This site asks a small binder to satisfy two kinds of chemistry at once. One part is a greasy helical surface rich in phenylalanine and valine, with arginine and histidine at its margins. Beside it lie a strand, whose backbone can hydrogen-bond, and a loop carrying threonine, proline and tyrosine. A binder needs nonpolar side chains for the first part and well-placed polar groups for the second, without burying a charge that has no partner.

The target is a DUF4176 domain-containing protein from Pseudoscardovia radai, and the binder is a 78-residue minibinder. Every structure and every outcome below is computed, not measured: the effect of each edit is read from how confidently a structure prediction model places the two chains together.

Target sequence: MSSDEQIILPLGSIVHVKGGTEEQRLMIVARGSLTEVDGTTGYFDYAAVSCPEGLVDASQMLFFNREDVKDVVFVGFRDAREQFFAEHYDQVVSATPYPKLHVTREDSHE

Starting binder sequence: SRELRRLREEVERSYRRMREAVRRAPSSKKIILALGPLGGVLIVDDVSNDGKVTKEEALEYLDALEEAFLEILDEEEQ

The two are predicted to dock like this:
């Protein structure tokens, strides 16, 4: 199963991202965030803040997708509402008129 | 069913709160939206003003997301 087929992680999950160091841990605080890159408005699967610093400066949040996750350090809280969201996330975001955006990374294996 | 009606109400309430946050945001803020019935809206200060997500785009996105969630709930009731 490719990383593009992963179920979206719950809020509060902590991950390492491809291209980052082992010390760089990111806590997921939003999913399906709408933003703008190079004139294109679209969404990313995840928005995250650094651990253990937390939300110090919102301009320093990181945006990435499921395919950008290297490994999961901690899986966040998952109740029935979170499970419902995760099960339908792809259907819901694909119904919008906005495209999925992607992180550009050298040495990425597509 | 009673469970589906409760969930539908939670979706509607969550999206109403997110729309209110978008409408109240200062025009200089970058708007970042969290998804789901229990998601939040994160509004990020962006001093550049370069082509950032507009309130109209954010509200359109929220409307489309809510409609899609409500449609799923209507299908599950059948």
């Amino acid at each position: 199963m490719s990383s593009d087929e992963q179920i979206i992680l719950p809020l509060g999950s902590i991950v390492h991202v491809k291209g980052g160091t082992e010390e760089q841990r990111l806590m997921i605080v939003a999913r399906g965030s709408l933003t703008e890159v190079d004139g294109t408005t679209g969404y990313f699967d995840y928005a995250a803040v650094s651990c253990p610093e937390g939300l110090v400066d919102a301009s320093q949040m990181l945006f990435f997708n499921r395919e950008d996750v290297k490994d999961v350090v901690f899986v966040g809280f998952r109740d029935a509402r979170e499970q419902f969201f995760a099960e339908h996330y792809d259907q819901v975001v694909s119904a919008t008129p906005y495209p999925k955006l992607h992180v550009t990374r050298e040495d990425s294996h597509e | 069913s009673r469970e589906l009606r409760r969930l539908r109400e939670e979706v509607e309430r969550s999206y109403r709160r997110m729309r209110e946050a978008v409408r109240r945001a200062p025009s200089s803020k970058k708007i970042i939206l969290a998804l789901g019935p229990l998601g939040g809206v994160l509004i990020v200060d962006d001093v550049s003003n370069d082509g950032k997500v507009t309130k109209e785009e954010a509200l359109e996105y929220l409307d489309a997301l809510e409609e899609a969630f409500l449609e799923i709930l209507d299908e599950e009731e059948q």

In the starting model, the binder's second helix does much of the work. L65, A68, F69, I72 and L73 cover target residues F84, F85, V92 and V93, while E57, E60 and Y61 reach T41, P97 and Y98. The binder's first strand and the loop after it run along target residues A30 to S33, where L33 and L35 form backbone hydrogen bonds. On the first helix, L7 meets F84 and E10 forms a salt bridge with R81.

Step 1: positions 7, 57 and 60

The edits are L to K at position 7, E to A at position 57 and E to K at position 60. Together they are predicted to leave binding about where it was, so the starting sequence remains the best design so far. On the first helix, L7 sits against target F84, and K7 finds no steady partner. On the second helix, E57 hydrogen-bonds to target T41, and A57 gives that up. K60 still lies against P97 and Y98 but loses the hydrogen bond to Y98. The long lysine chain can probably cover these residues much as glutamate does.

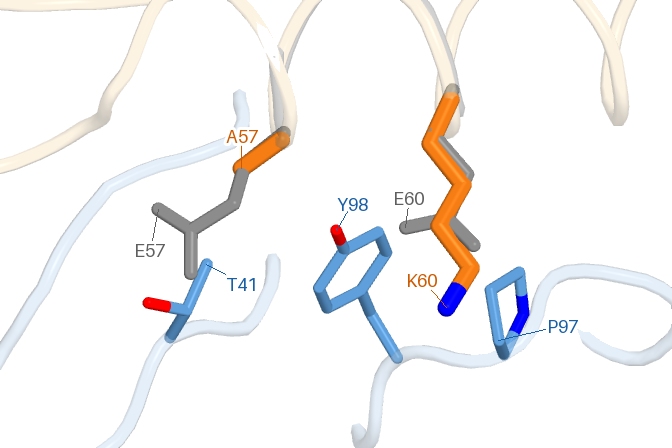
Close-up of E57A and E60K, with the old side chains gray, the new ones orange and target residues T41, P97 and Y98 blue. Throughout, dashed lines are the polar contacts of just the one model drawn; the text follows the consensus of the predictions, so the two can differ.

Step 2: positions 6 and 35

R to K at position 6 is paired with L to F at position 35. No real change in binding is predicted, and neither edit is kept. R6, on the first helix, sits near target R81, a pairing of like charges; K6 makes no steady contact. In the loop after the first strand, F35 keeps the backbone hydrogen bonding with R31 and still touches G32, F85 and Y89, now adding V92 and V93. The aromatic ring seems to be accepted by this nonpolar surface, without a predicted gain.

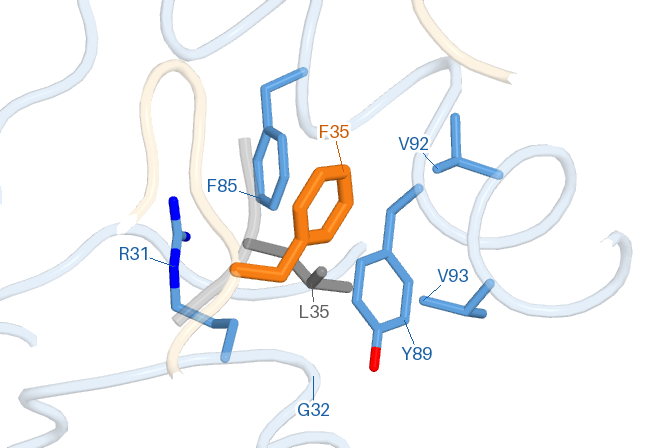
Close-up of L35F, with target residues R31, G32, F85, Y89, V92 and V93.

Step 3: positions 51, 61 and 65

Here the edits are G to M at position 51, Y to W at position 61 and L to M at position 65. The combination is predicted to diminish binding, so the best design so far is unchanged. M51, in a loop, gains a backbone hydrogen bond to target T35 and touches F63. W61 keeps the side-chain hydrogen bond to the backbone of G32 and adds contacts with Y43 and V93. M65 loses V93 but keeps V92 and T96. On balance contacts are gained, so they don't explain the result, and the three edits can't be separated.

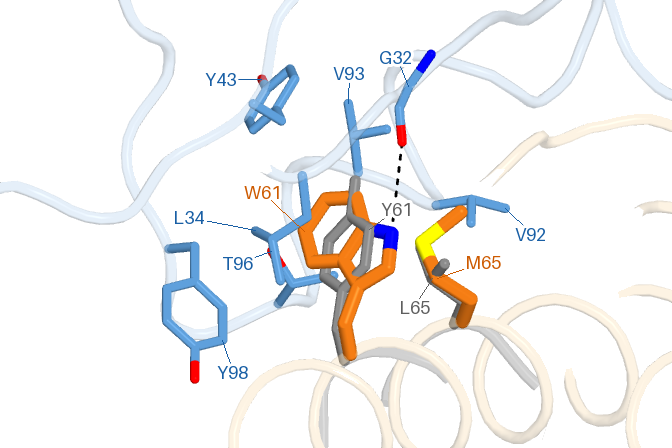
Close-up of Y61W and L65M, with target residues G32, L34, Y43, V92, V93, T96 and Y98.

Step 4: positions 35 and 76

L to F at position 35 returns, this time with E to R at position 76. Predicted binding again stays level, and the edits are dropped. F35 now touches only target F85 and loses its backbone hydrogen bonding with R31. Near the end of the second helix, R76 keeps the hydrogen bond to H88 that E76 makes and also lies against F84. Arginine can probably do both because its chain is long and its end is polar.

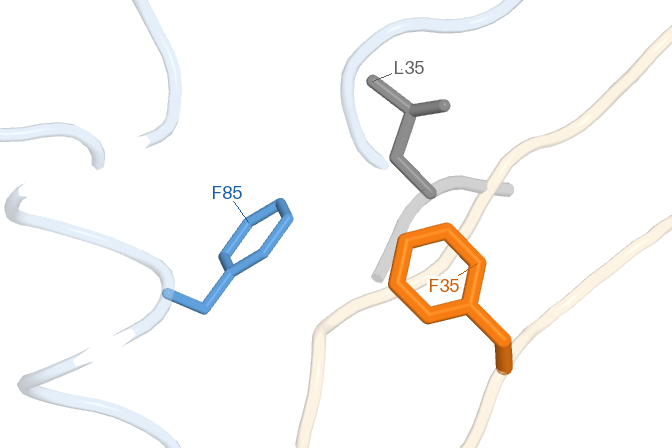
Close-up of L35F, with the old binder laid onto the new pose and target residue F85 drawn.

Step 5: positions 65 and 69

Two neighboring turns of the second helix change: L to W at position 65 and F to H at position 69. Binding is predicted to weaken, and the best design so far stands. W65 reaches F85, Y89, V92 and V93 but leaves T96. F69 lies against F84, F85 and V92, whereas H69 barely meets V92. Histidine is smaller and more polar than phenylalanine, so it is probably a poor match for two target phenylalanines, though the tryptophan may share the blame.

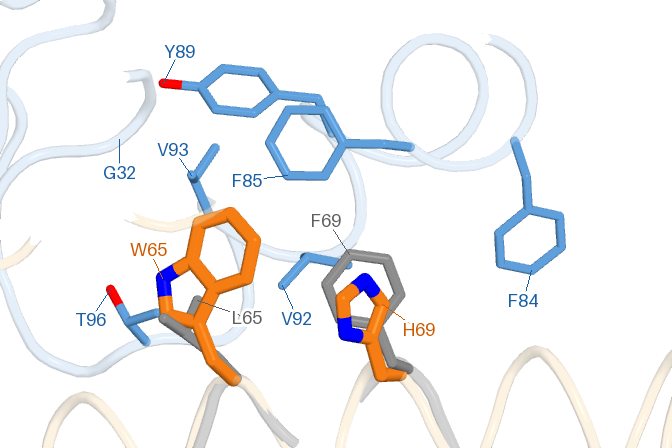
Close-up of L65W and F69H, with target residues G32, F84, F85, Y89, V92, V93 and T96.

Step 6: positions 34, 60 and 68

The edits are A to Q at position 34, E to F at position 60 and A to Y at position 68. This set is predicted to diminish binding severely, and none of it is kept. Q34, on the first strand, still touches target A30. F60 keeps P97 and Y98 but can't make the hydrogen bond to Y98. Y68 leaves V92 for A95, with a side-chain hydrogen bond to the A95 backbone. Nearby, E57 loses Y98, and A64 and L65 lose T96. Added bulk may be crowding the second helix, but no single edit can be singled out.

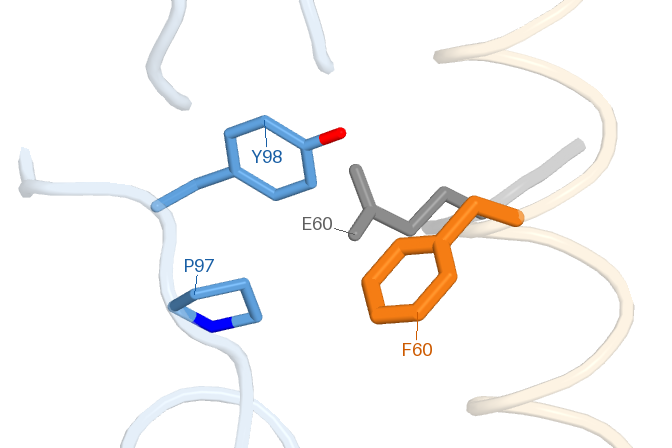
Close-up of E60F, with target residues P97 and Y98.

Step 7: positions 33, 60 and 68

L to M at position 33, E to N at position 60 and A to K at position 68 are tried together. They are predicted to make no appreciable difference, and the best design so far is retained. M33 keeps backbone hydrogen bonding to S33 on the target strand and adds contact with L34. N60 still hydrogen-bonds to Y98 but leaves P97. K68 touches Q91, V92 and A95, where A68 meets only V92. Lysine's carbon chain can probably lie along this surface while its charge stays in water.

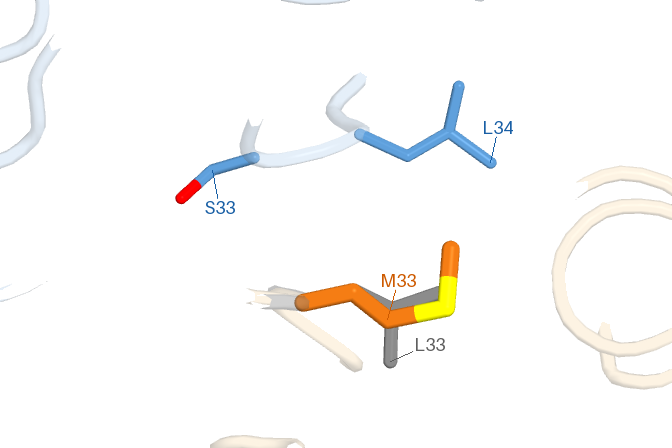
Close-up of L33M, with target residues S33 and L34.

Step 8: positions 38, 52 and 57

This step combines L to I at position 38, K to Q at position 52 and E to G at position 57. Binding is predicted to hold steady, and the edits go no further. Loop residue L38 lies against target R81, and I38 comes only marginally close to R81 and F85. Residue 52 stays at the fringe of E36 in either form. G57 has no side chain with which to hydrogen-bond to T41, so that bond is probably not essential to the predicted interface.

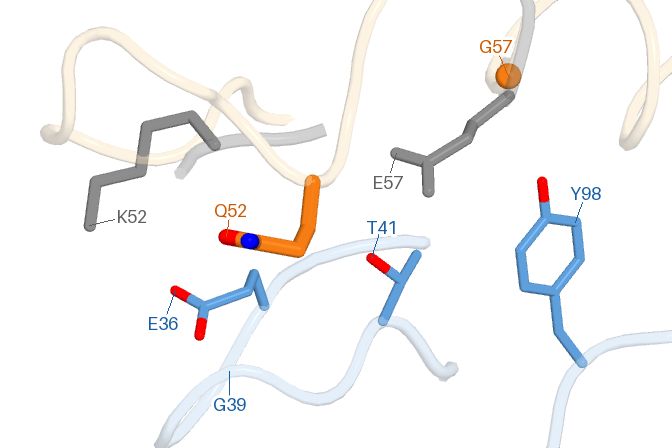
Close-up of E57G and K52Q, with target residues E36, G39, T41 and Y98.

Step 9: positions 44 and 61

V to S at position 44 joins Y to F at position 61. Neither a gain nor a loss in binding is predicted, and both edits are set aside. V44, on the second strand, rests on target A58, which S44 hardly meets. F61 loses the hydrogen bond that Y61's side chain makes to the G32 backbone, yet stays against L34, T96 and Y98. The aromatic ring probably supplies much of what this position needs.

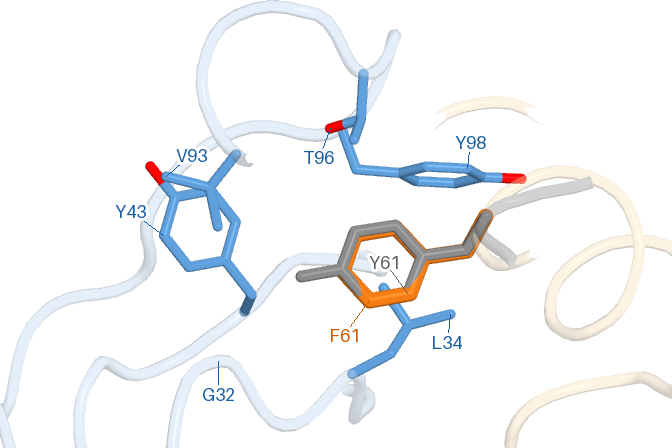
Close-up of Y61F, with target residues G32, L34, Y43, V93, T96 and Y98.

Step 10: positions 31 and 58

The edits are I to T at position 31 and A to F at position 58. Predicted binding is much the same, so the best design so far does not change. I31 is only at the edge of target L34, and T31 loses even that. F58, on the second helix, settles against L34, and V53 gains contact with E36 and T41. The added nonpolar contact is probably too peripheral to matter much.

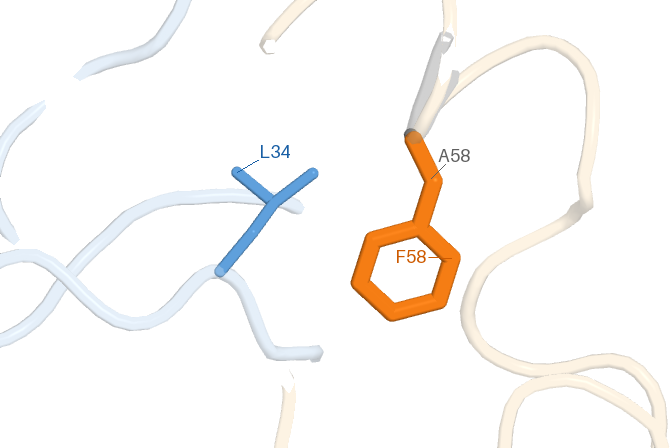
Close-up of A58F, with target residue L34.

Step 11: positions 34 and 76

A to Y at position 34 comes with E to L at position 76. Binding is predicted to be neither boosted nor diminished, although the binder settles in a shifted position, and the edits are not adopted. Y34 leaves target A30 and only grazes V29 and L55. L76 swaps the hydrogen bond to H88 for contact with F84. Backbone hydrogen bonds from L33 to S33 and between L35 and R31 are lost, while L42 gains one to S33. The larger tyrosine may contribute to the shift, which leaves its own effect hard to judge.

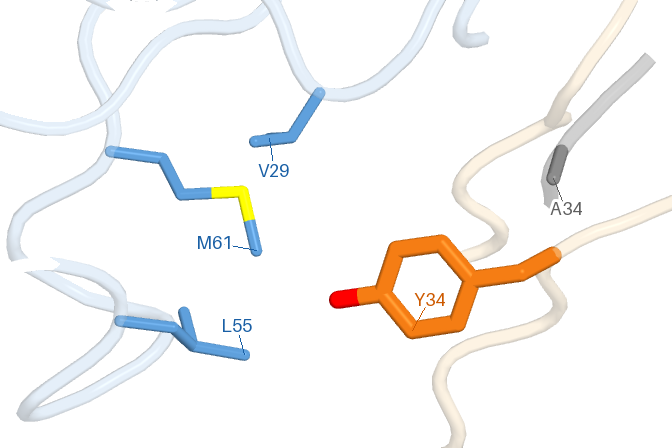
Close-up of A34Y, with the old binder laid onto the new pose and target residues V29, L55 and M61.

Step 12: positions 6 and 7

Two neighbors on the first helix change: R to Q at position 6 and L to V at position 7. Binding is predicted to stay roughly level, and the starting sequence is still the best design so far. Q6 removes the positive charge near target R81 but gains no steady contact. V7 is probably too short to keep the contact that L7 makes with F84. This edge of the interface looks tolerant.

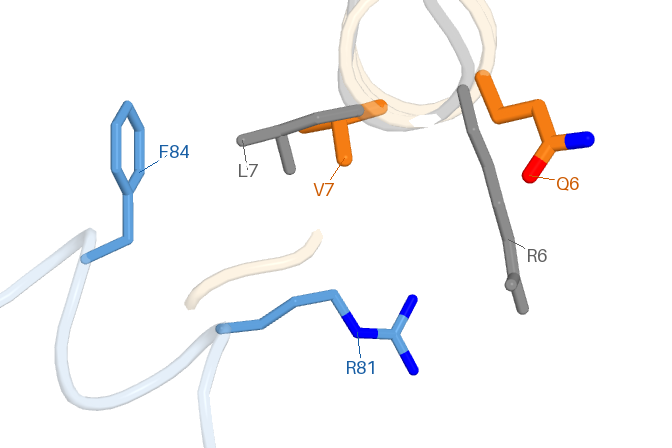
Close-up of L7V and R6Q, with target residues R81 and F84.

Step 13: positions 34 and 35

The edits are A to S at position 34 and L to A at position 35. The pair is predicted to boost binding and becomes the best design so far, with both edits carried forward. S34 still touches target A30. A35 keeps the backbone hydrogen bonding with R31 and contact with G32, but gives up R31's side of the packing, F85 and Y89. Contacts from L7 to F84, I32 to F63 and L65 to V92 also go. The listed contacts shrink, so they don't explain the gain.

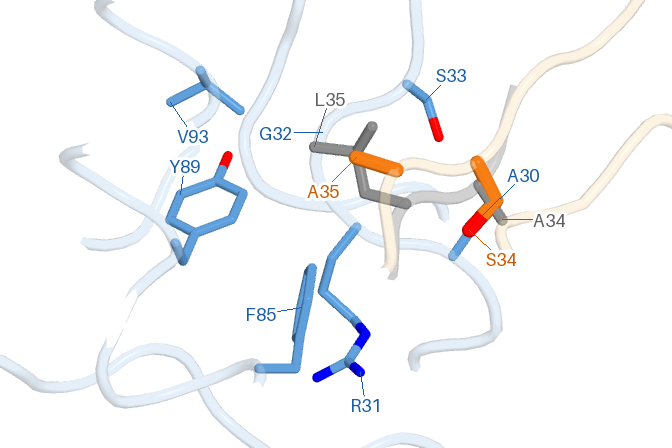
Close-up of L35A and A34S, with target residues A30, R31, G32, S33, F85, Y89 and V93.

Step 14: positions 33 and 35

L to R at position 33 is combined with A to L at position 35, which restores the starting leucine. The result is predicted to diminish binding, so S34 and A35 stay in the best design so far. The binder shifts, and neither R33 nor L35 keeps a steady target contact. The backbone hydrogen bonds to S33 and R31 vanish, as does one from G51 to E36. Arginine's charge probably suits this strand position poorly when no acidic partner is in contact.

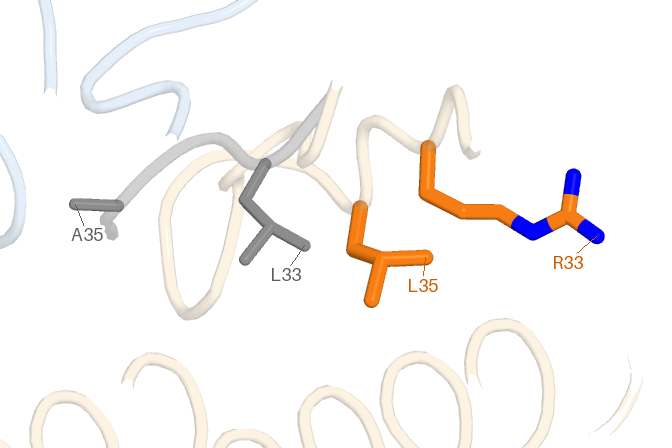
Close-up of A35L and L33R, with the old binder laid onto the new pose and no target residue close enough to be drawn.

Step 15: positions 35, 38 and 70

A to L at position 35 is tried again, with L to G at position 38 and L to E at position 70. This combination is predicted to boost binding, and all three edits join S34 in the best design so far. L35 hydrogen-bonds through its backbone to R31 and lies against R31, G32 and F85. L7 regains F84, and L65 regains V92. Neither G38 nor E70 has a steady target contact. Leucine at position 35 fared differently in the previous step, so its companions probably matter, but their separate shares are unknown.

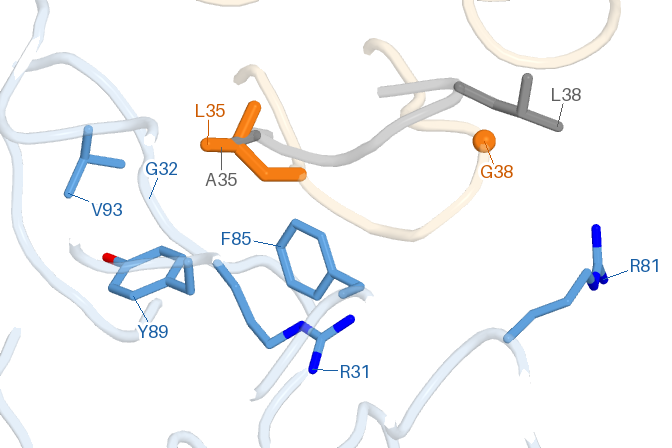
Close-up of A35L and L38G, with target residues R31, G32, R81, F85, Y89 and V93.

Step 16: positions 17, 43 and 50

The edits are R to E at position 17, I to L at position 43 and D to S at position 50. Together they are predicted to improve binding again, and all three are carried forward. Positions 17 and 43 have no steady target contact before or after. S50, in a loop, comes marginally close to target E36. Replacing aspartate removes a negative charge near that glutamate, which may help, but the contacts explain little of the gain.

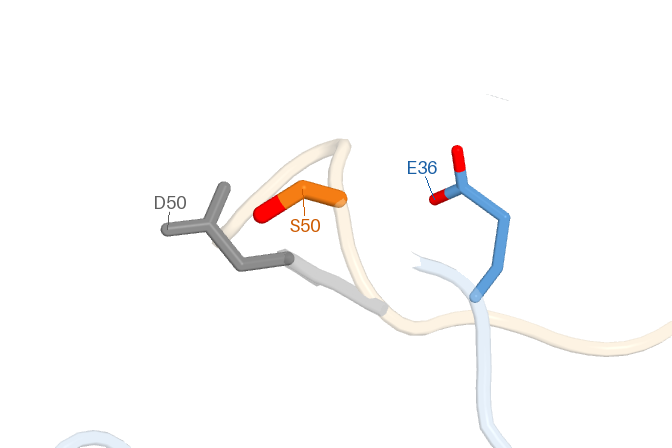
Close-up of D50S, with target residue E36.

Step 17: positions 34, 35 and 57

S to L at position 34, L to W at position 35 and E to V at position 57 are introduced at once. Binding is predicted to fall sharply, and the best design so far stays as it was. S34's side chain hydrogen-bonds to the R31 backbone, and L34 cannot. W35 touches only F85, losing R31, G32 and the backbone hydrogen bonds. V57 keeps Y98 but loses T41. The loss of several polar contacts together probably contributes, though the share of each edit is unknown.

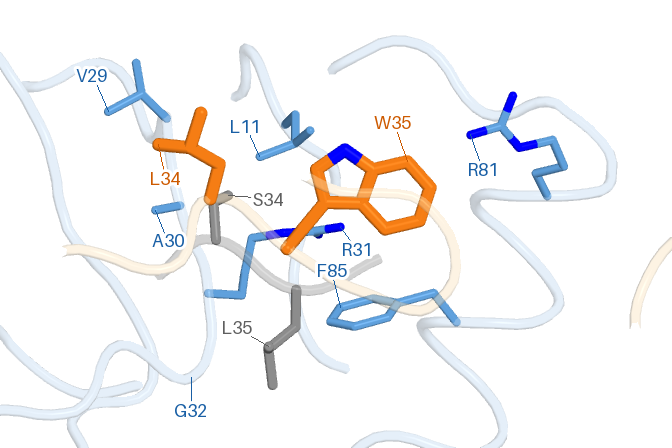
Close-up of L35W, S34L, with target residues L11, V29, A30, R31, G32, R81 and F85.

The finished design

The overall best is the design from step 16. It differs from the start by S34, G38, E70, E17, L43 and S50, with the original leucine at position 35. Its interface is modelled with confidence, and its binding is predicted to be far stronger than the starting design's. Whether it binds in reality is unknown.

Final binder sequence: SRELRRLREEVERSYREMREAVRRAPSSKKIILSLGPGGGVLLVDDVSNSGKVTKEEALEYLDALEEAFEEILDEEEQ

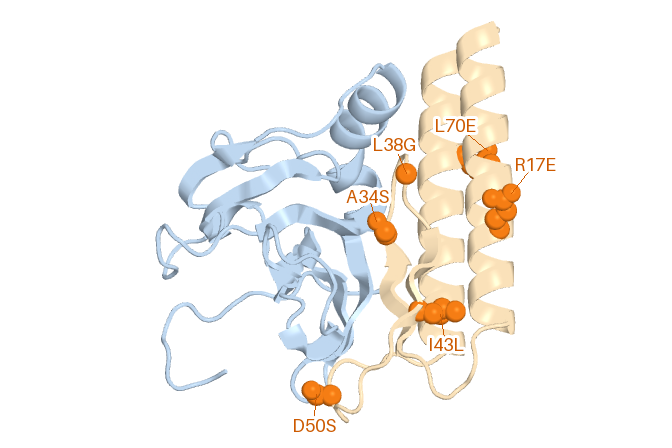
The whole final complex, with the target pale blue, the binder pale orange and the side chains that differ from the start shown as orange spheres.

What this target wants from a binder

The predictions favor a nonpolar face on the second helix. L65 and F69 cover target F84, F85, V92 and V93, and every set that altered either residue was predicted to do worse, though always with other edits present. Position 61 favors an aromatic ring: phenylalanine held level with tyrosine, while tryptophan appeared only in a weaker set. Position 68 tolerated lysine, but tyrosine came with a severe loss in a crowded combination.

Along the target strand, the predictions favor a backbone that stays hydrogen-bonded to R31 and S33. Small, polar serine at position 34 belongs to the best design, while glutamine and leucine there appeared only in sets that fell sharply. Position 33 accepted methionine, but arginine came with a shifted binder and a loss. At position 35, leucine is in the best design and phenylalanine was neutral; tryptophan appeared only in a poor set.

The edges are more forgiving. Lysine or asparagine can replace E60, and E57 can lose its hydrogen bond to T41 without a clear predicted cost; phenylalanine at 60 and valine at 57 occurred only in poor combinations. Positions 6, 7 and 76 also tolerated change. Some predicted gains came with edits that barely touch the target, so contact counting alone is a weak guide. What the predictions advise against is stacking bulky replacements, putting a charge at position 33, or giving up several strand hydrogen bonds at once.